User: The target is the transcription antitermination protein NusB from a Chloroflexota bacterium: MAGARRKARRIALEALFEAEFGQRTALATLERVLADEPDAATRDHARELVAAVVRQRDVIDARIELLAPRYAVVQLARIDRTLLRLALGELLHSPTTPARVAISEWVELARSYSGEPARRLLNGVLGRVVREAAGSAGIRPDEGHG

The starting antibody Fv, numbered sequentially along each chain, is: VH: QVQLQQPGTDLVKPGASVKLSCKASGYTFTDYYMHWVKQRPGQGLEWIGNIFPGNGNTNQNEKFKNKATLTVDKSSSTAYMHLSSLTSEDSAVYYCAIEKNFSFYWGQGTTLTVSS VL: DIVMTQSQKFMSTSVGDRVSVTCKASQNLYVYVAWYQQKPGQSPKALIYSASNRHSGVPDRFTGSGSGTDFTLTISDVQSEDLTEYFCEQQMSKSATFGGGTKLEIK

Co-folded model of the target and the binder:
């Protein structure tokens, strides 16, 4: 499970980053990469990650600009905004992974694919998202003692 | 629980305009696109367009570019679709919907009848 | 423009039967197809996403299959409440495009 999801995040990152430069849609690019992936869990998770970004791009970008106001999304390096979009997409729109696990995995990918400034950026943004989501989730936890 | 409340019916004359409403609850209104879909009797579903409530940006089916205008009121968590220059071809059920968990969650629809 | 075609407008079946509703796309959609059920006077209800994944609460007699351009919704052990209308939807593009629908009727 953990290995499949980690691999799926790398695949999603590479596919969505490639799609920034190509003529193909992000989903078409992902499916080309997945054609050689034998593990169903990896394929399914990669599809969920990319679809969350594709379908909710404006929501995700607006959240990035609110949480990292120093830079407009268009001013971020392409790899860094791809990392942020996928990480936020997983945290906000794909509920299957615990938030702390998802943050740890995306922060490490940011270090590996971009460097220490990207790691710090993702850690700060994702930490704030989790704190704000806990306080403003729209769910009525006072009914459930939680 | 996602809830999208739409008035059940509306009756209007040809040539008039109408503003259909969709009041959202049970989720964060600004986290999801609001979609509008048309269904004529005995026909399939036809996507009209969507709006992002956070900034008002829209994507629209070209067929409806000059027919429908999508807006939101964030303070009341309500989406609106304004339909202009109504004809009998506009008589249909109109749904609002959000996309969550890779499928649409639908309102109950407003049945619009354009009749003289 | 992606066109979704459900060539059978009506299909006759009986309670207890197995029936398959088909949907053909004008281009490769990989697995990005959803299926909806719509009862008379009601809004559509989601059944299947990504060709084969059943939504929570949907009975396991509903099965989605297919990829590319050909997609199938199969209902095993048809119940009387299943005798209603089914739509496919493509989810590859920003717009949603729906099939024309297939109505299951009692034989």
């Amino acid at each position: 499970m953990a290995g499949a999801r980690r691999k799926a995040r790398r695949i999603a990152l590479e596919a969505l980053f490639e799609a920034e430069f190509g003529q193909r849609t992000a989903l078409a690019t992902l499916e080309r990469v997945l054609a050689d992936e034998p593990d169903a869990a990896t394929r399914d998770h990669a599809r969920e990650l990319v679809a969350a970004v594709v379908r909710q791009r404006d929501v995700i970008d607006a959240r990035i600009e609110l949480l990292a106001p120093r830079y407009a999304v268009v001013q971020l390096a392409r790899i860094d905004r791809t990392l942020l979009r996928l990480a936020l997409g997983e945290l906000l729109h794909s509920p299957t992974t615990p938030a702390r696990v998802a943050i740890s995995e995306w922060v490490e990918l940011a270090r590996s694919y971009s460097g220490e400034p990207a790691r710090r950026l993702l850690n700060g943004v994702l930490g704030r998202v989790v704190r704000e989501a806990a306080g403003s989730a729209g769910i009525r936890p006072d009914e459930g003692h939680g | 629980q996602v809830q999208l409340q739409q008035p059940g019916t509306d009756l209007v004359k040809p040539g008039a305009s109408v503003k259909l409403s969709c009041k959202a609850s049970g989720y964060t209104f600004t986290d999801y696109y609001m979609h509008w879909v048309k269904q004529r009797p005995g026909q399939g579903l036809e996507w009209i367009g969507n709006i992002f409530p956070g900034n008002g940006n829209t994507n629209q089916n070209e067929k409806f570019k000059n027919k429908a205008t999508l807006t939101v009121d964030k303070s009341s968590s309500t989406a609106y679709m304004h339909l202009s220059s109504l004809t009998s071809e506009d008589s249909a059920v109109y749904y609002c919907a959000i996309e969550k968990n890779f499928s649409f969650y639908w309102g109950q629809g407003t049945t619009l009848t354009v009749s003289s | 423009d992606i066109v979704m075609t459900q060539s059978q407008k009506f299909m006759s079946t009986s309670v207890g039967d197995r029936v398959s509703v088909t949907c053909k796309a004008s281009q490769n959609l990989y697995v990005y197809v959803a299926w909806y059920q719509q009862k008379p006077g009601q809004s559509p209800k989601a059944l299947i996403y990504s060709a084969s994944n059943r939504h929570s609460g949907v009975p396991d007699r509903f099965t989605g299959s297919g990829s590319g351009t050909d997609f199938t919704l199969t209902i095993s052990d048809v119940q009387s409440e299943d005798l209603t209308e089914y739509f496919c939807e493509q989810q590859m593009s920003k717009s949603a495009t729906f099939g024309g629908g297939t109505k299951l009727e009692i034989k």

Reply: All structures and outcomes here are computed, with each substitution's effect inferred from a prediction of the complex and not from measurement.

User: What happens with VH tyrosine 33 to arginine, VH phenylalanine 102 to isoleucine and VL serine 93 to arginine?

Reply: The calculation rates this candidate about level with the start, which remains the incumbent. In CDR-H1, Tyr33 packs on NusB's Gln56 and hydrogen-bonds to its Asp58. Arg33 offers a plausible replacement, salt-bridging Asp58 and hydrogen-bonding to Gln56. Ile102 still rests on the target's Glu48, and VL position 93 stays peripheral.

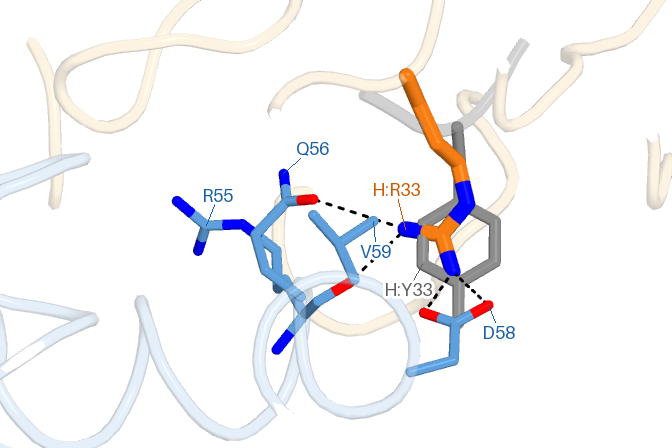
VH tyrosine 33 to arginine near Arg55, Gln56, Asp58 and Val59, with the old side chain gray, the new one orange and target residues blue. Here and below, any dashes link polar atoms that lie close in one sampled model; the description keeps to bonds found in a majority of the models.

User: And VL tyrosine 49 to phenylalanine, in the framework?

Reply: It is less likely to bind, by the model. Tyr49 only grazes NusB's Glu48, while Phe49 has no stable contact. The hydroxyl may help beside that acid, though so faint a contact explains little.

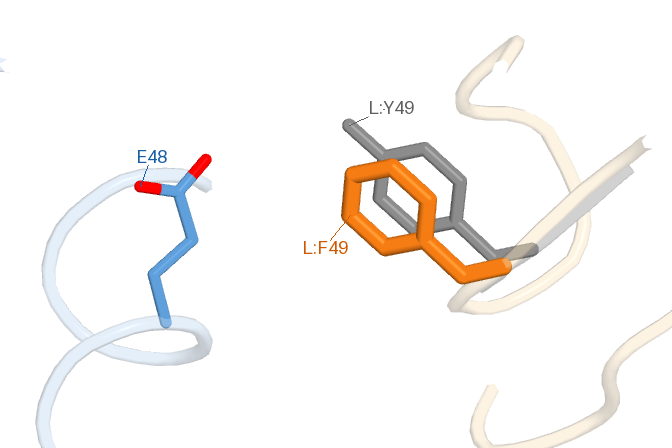
VL tyrosine 49 to phenylalanine beside target Glu48.

User: How about VH aspartate 31 to serine, with VL valine 31 to glutamate and tyrosine 32 to glutamine?

Reply: The calculation strongly disfavors them and finds no reliable docking. In the incumbent, VH Asp31 salt-bridges NusB's Arg63, VL Val31 packs on its Arg47, and VL Tyr32 touches its Leu27, Glu31 and Arg47. Any of these losses could be responsible.

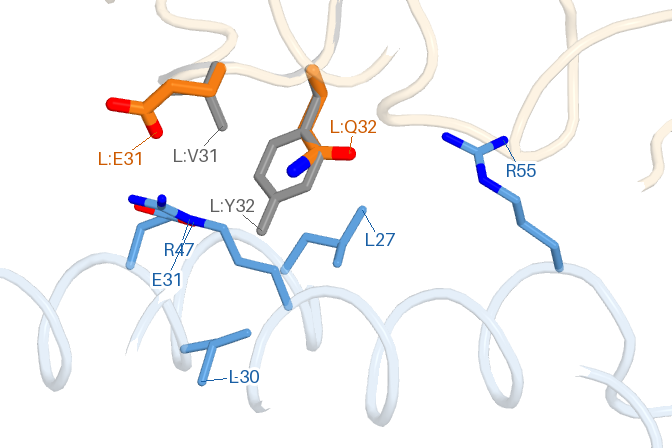
VL tyrosine 32 to glutamine and valine 31 to glutamate, overlaid on the incumbent's pose near target Leu27, Glu31 and Arg47.

User: What about VL tyrosine 32 to glutamate alone?

Reply: Binding becomes far less likely, by the model. This CDR-L1 tyrosine both packs against NusB and hydrogen-bonds to its Glu31, and no dependable placement emerges without it. Glutamate, like glutamine, lacks the ring, and it would also set one negative charge against another.

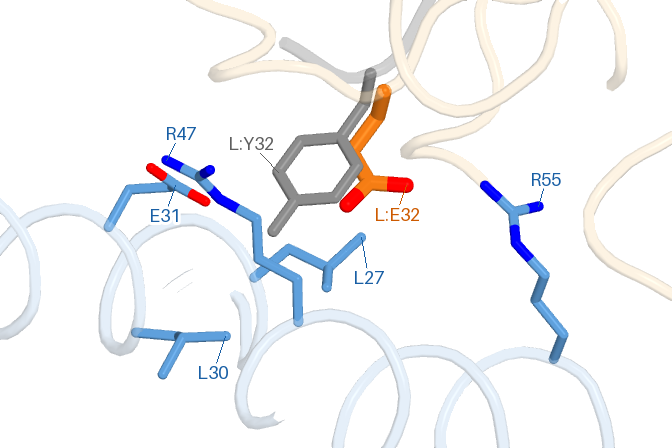
VL tyrosine 32 to glutamate, overlaid on the incumbent's pose near target Leu27, Glu31 and Arg47.

User: Suppose VH phenylalanine 102 to histidine joins VL tyrosine 30 to glutamine and valine 31 to tyrosine?

Reply: That candidate is heavily disfavored, and its docking is uncertain. Phe102 originally packs on NusB's Glu48, Tyr30 on its Ala28 and Glu31, and Val31 on its Arg47. More polar or bulkier replacements may spoil this fit, but their effects cannot be separated.

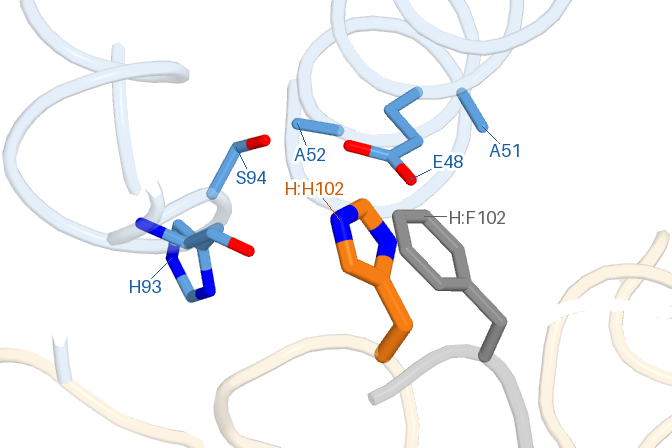
VH phenylalanine 102 to histidine near target Glu48, Ala51 and Ala52.

User: How do VH glutamate 99 to glutamine, VL valine 31 to glutamate and VL serine 93 to glutamine fare?

Reply: Together they are much less likely to bind, by the model, which cannot settle on a complex. Glu99 in CDR-H3 salt-bridges NusB's Arg55, and glutamine removes the necessary charge. Replacing Val31 may also cost its packing on the target's Arg47.

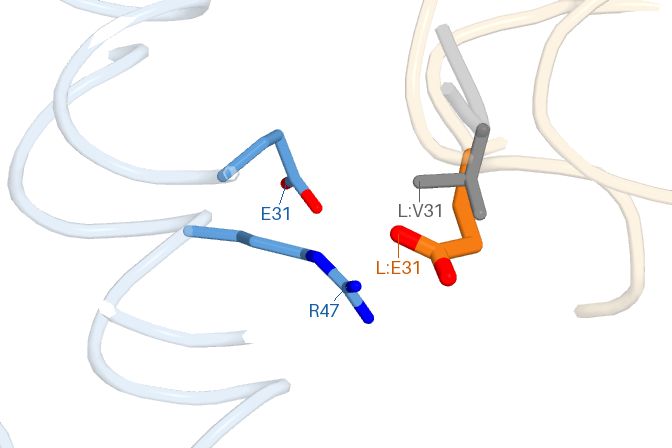
VL valine 31 to glutamate, overlaid on the incumbent's pose near target Glu31 and Arg47.

User: And VH glutamate 99 to histidine by itself?

Reply: This too is sharply disfavored by the calculation. Histidine cannot reproduce the salt bridge to NusB's Arg55, and no convincing arrangement remains. With just one substitution, the result suggests that this charge pair anchors the interface.

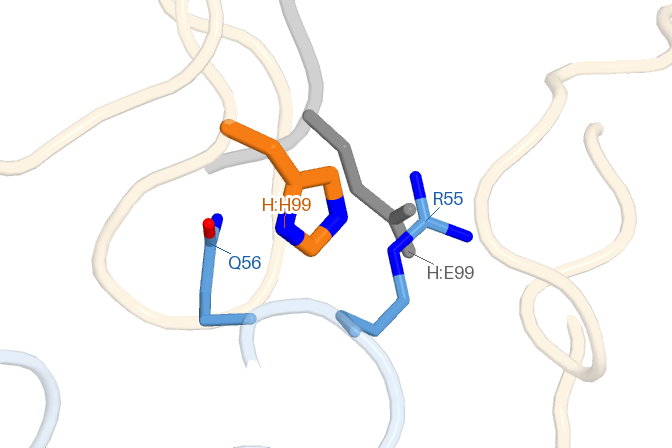
VH glutamate 99 to histidine beside target Arg55 and Gln56.

User: What of VH glutamate 99 to arginine, with VL tyrosine 30 to aspartate and glutamine 91 to asparagine?

Reply: The model makes binding far less likely and gives no trustworthy pose. Arg99 would face NusB's Arg55 with a like charge. The candidate also loses Tyr30's ring and shortens Gln91, which packs on that same target arginine, so the causes are mixed.

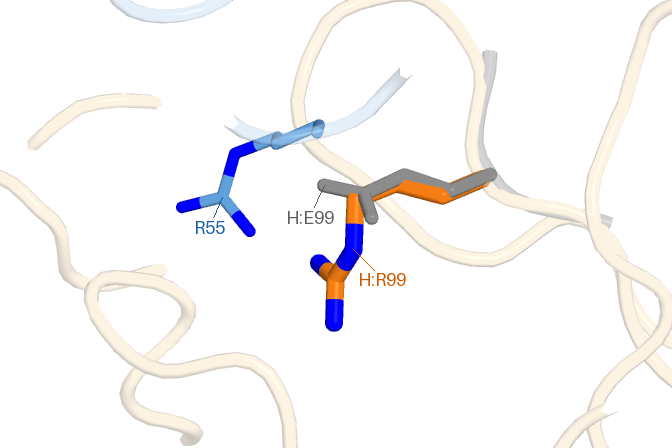
VH glutamate 99 to arginine, overlaid on the incumbent's pose beside target Arg55.

User: Take three VH substitutions: threonine 28 to isoleucine, aspartate 31 to asparagine and glutamate 99 to glutamine.

Reply: The calculation disfavors them by a wide margin, leaving the docking unresolved. Thr28 merely brushes NusB's Ser136, so the likelier cause is neutralizing the acids that pair with its Arg63 and Arg55.

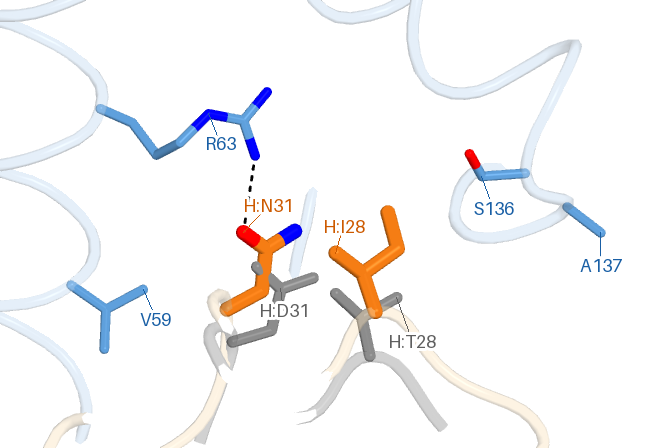
VH aspartate 31 to asparagine and threonine 28 to isoleucine near target Arg63 and Ser136.

User: What does VL tyrosine 30 to methionine do?

Reply: It leaves the antibody much less likely to bind, by the model, with no firm pose. Tyr30 lies against NusB's helical Ala28 and Glu31. Methionine is hydrophobic but flexible, which suggests that this patch needs a broad, rigid ring.

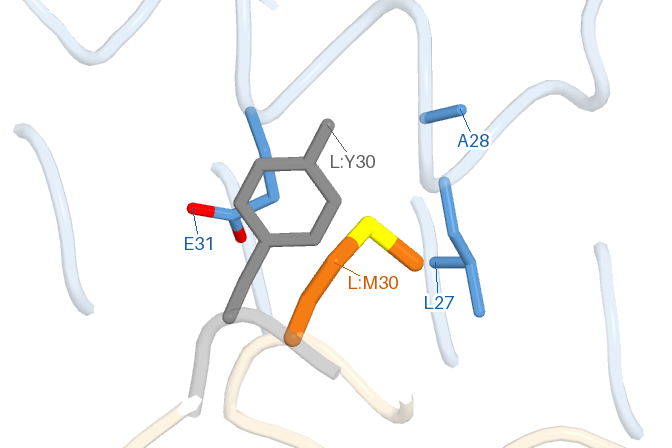
VL tyrosine 30 to methionine near target Leu27, Ala28 and Glu31.

User: And VL asparagine 53 to lysine?

Reply: The calculation favors it, and it becomes the incumbent. Asn53 in CDR-L2 makes no lasting contact, whereas the longer, positive lysine reaches NusB's Asp44 and forms a salt bridge, the probable source of the gain. The VL Ser93 backbone also hydrogen-bonds to the target's Arg55.

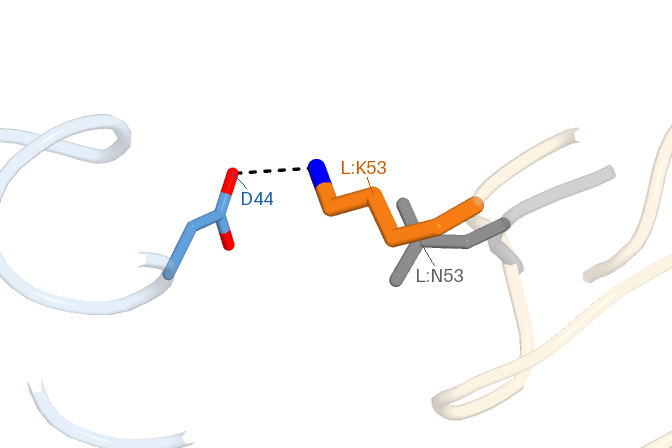
VL asparagine 53 to lysine beside target Asp44.

User: How does VL methionine 92 to phenylalanine compare?

Reply: It is about as likely to bind, by the model, so the incumbent stays. Either hydrophobic side chain in CDR-L3 packs on NusB's Leu27. A hydrogen bond that the incumbent makes from VL Tyr49 to the target's Glu48 disappears without evident net cost.

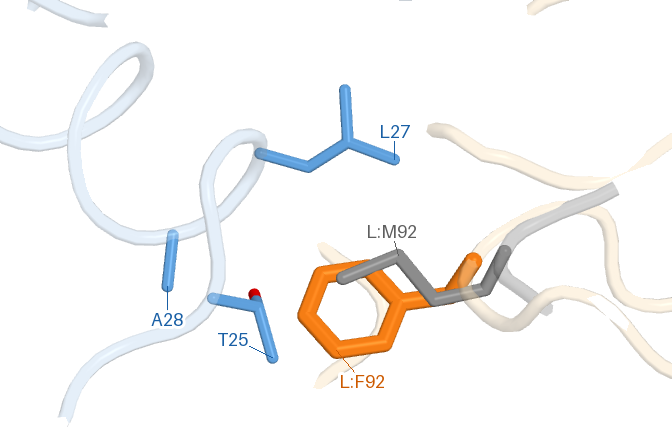
VL methionine 92 to phenylalanine near target Thr25, Leu27 and Ala28.

User: What if that substitution accompanies VH phenylalanine 102 to tyrosine and phenylalanine 104 to leucine?

Reply: The combination is disfavored. Tyr102 keeps the packing on NusB's Glu48 and Ala51 and adds a hydrogen bond to the Glu48 backbone, but VH Tyr32 and Tyr33 lose packing on its His93 and Val59. Position 104 has no steady target contact either way. Since VL Phe92 alone is neutral, the VH pair is suspect, perhaps for shifting CDR-H3.

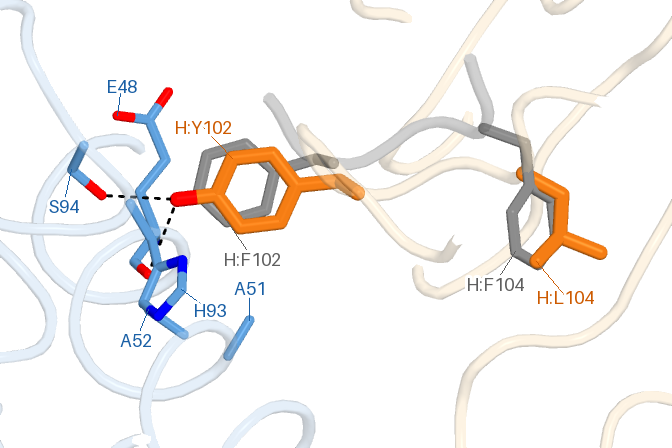
VH phenylalanine 102 to tyrosine and phenylalanine 104 to leucine near target Glu48, Ala51 and Ala52.

User: And VH tyrosine 33 to tryptophan?

Reply: By the model, binding is far less likely, and no reliable complex forms. Tyr33 fits against NusB's Gln56 and Val59 while hydrogen-bonding to its Asp58. Flexible arginine is tolerated in an earlier combination, so the wide, rigid indole may simply not fit.

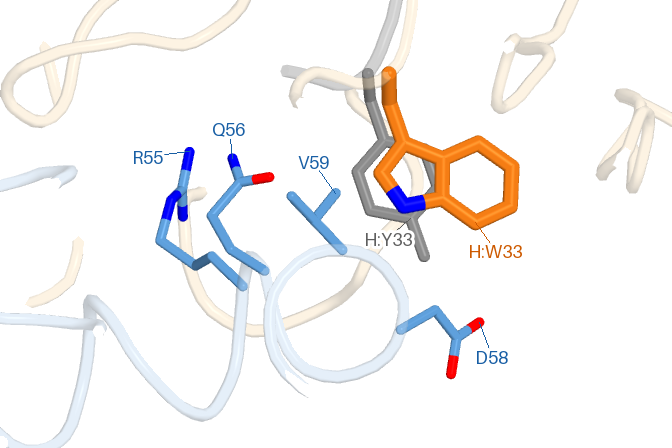
VH tyrosine 33 to tryptophan near target Gln56, Asp58 and Val59.

User: Consider VH threonine 28 to serine and phenylalanine 52 to glycine, with VL glutamine 91 to tryptophan.

Reply: This candidate is favored and takes over as incumbent. Trp91 keeps its backbone hydrogen bond to NusB's Arg55 and adds packing on Ala51 and Arg55, as suits a large ring beside an arginine. Gly52 in CDR-H2 gives up most contact with the target's Asp58, Val59 and Ala62, while VH Tyr33 engages the Arg55 to Asp58 stretch more closely. Ser28 makes no steady contact. No substitution can be credited alone.

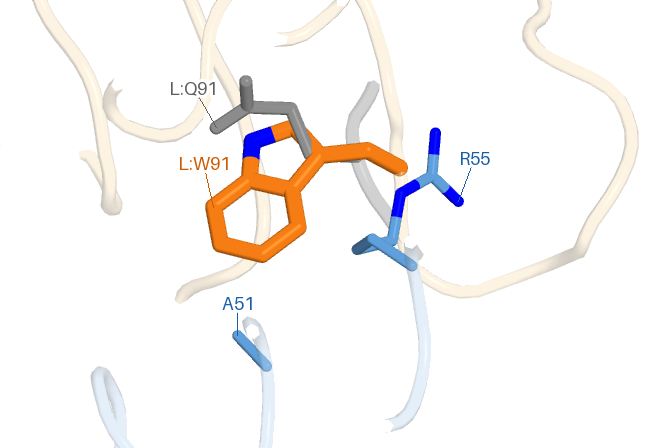
VL glutamine 91 to tryptophan beside target Ala51 and Arg55.

User: What about VH tyrosine 32 to lysine and tyrosine 33 to phenylalanine, plus VL lysine 53 to arginine?

Reply: The calculation shows no clear preference, and the incumbent holds. Lys32 hydrogen-bonds to NusB's His93, where tyrosine packs. Phe33 retains packing but loses the hydrogen bonds to the target's Asp58, while Arg53 salt-bridges both its Asp44 and Glu48. Gains and losses may cancel.

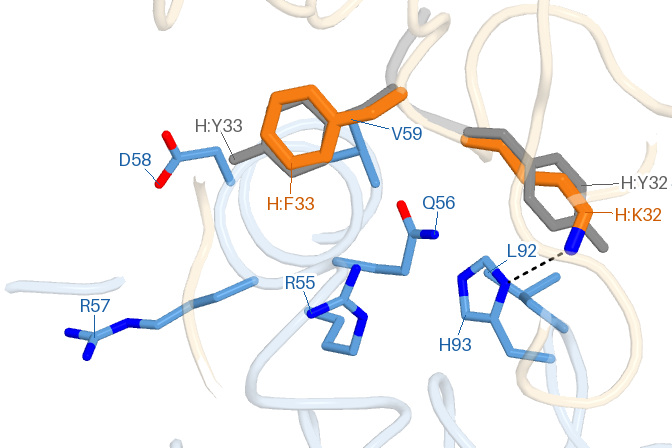
VH tyrosine 33 to phenylalanine and tyrosine 32 to lysine near target Gln56, Asp58 and His93.

User: And in VH, serine 28 to threonine, tyrosine 32 to phenylalanine and lysine 100 to tryptophan?

Reply: The candidate is more likely to bind, by the model, and becomes the incumbent. Lys100 has no stable contact, but Trp100 packs on Arg140 in a NusB loop, and VH Asn101 now hydrogen-bonds to that arginine. Phe32 stays on the target's His93 while losing a hydrogen bond to the Leu92 backbone, and Thr28 remains unengaged. Replacing a positive charge with a ring beside Arg140 plausibly helps, though that substitution is not isolated.

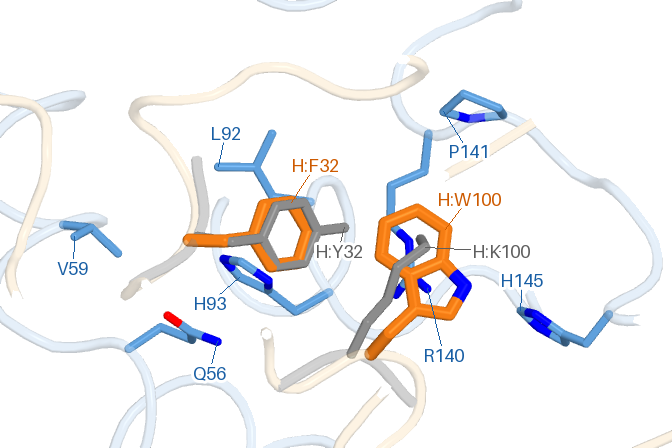
VH tyrosine 32 to phenylalanine and lysine 100 to tryptophan near target Leu92, His93 and Arg140.

User: Which design is best overall?

Reply: That incumbent is, with a confidently modelled interface, and it is far more likely than the start to bind, by the model. It carries VH Phe32, Gly52 and Trp100 with VL Lys53 and Trp91: VH: QVQLQQPGTDLVKPGASVKLSCKASGYTFTDFYMHWVKQRPGQGLEWIGNIGPGNGNTNQNEKFKNKATLTVDKSSSTAYMHLSSLTSEDSAVYYCAIEWNFSFYWGQGTTLTVSS VL: DIVMTQSQKFMSTSVGDRVSVTCKASQNLYVYVAWYQQKPGQSPKALIYSASKRHSGVPDRFTGSGSGTDFTLTISDVQSEDLTEYFCEQWMSKSATFGGGTKLEIK

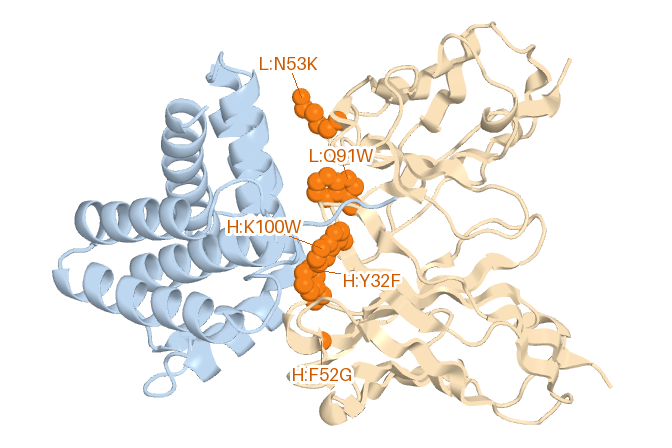
The whole final complex, with the target pale blue, the binder pale orange and side chains that differ from the start as orange spheres.

User: What does this target want from a binder?

Reply: The predictions favor an acid at VH 99 against NusB's Arg55, tyrosines at VL 30 and 32 over its Leu27, Ala28 and Glu31, and a positive side chain at VL 53 facing its Asp44. They also favor keeping VL Tyr49 near the target's Glu48.

With evidence only from combined substitutions, they support tryptophans at VL 91 and VH 100 against the target's Arg55 and Arg140, and retaining VH Asp31, VH Phe102 and VL Val31. VH 33 appears to accept tyrosine, phenylalanine or arginine, and VL 92 takes methionine or phenylalanine.

The changes to avoid, according to the predictions, are removing the negative charge at VH 99, replacing either CDR-L1 tyrosine with a nonaromatic residue, and placing tryptophan at VH 33.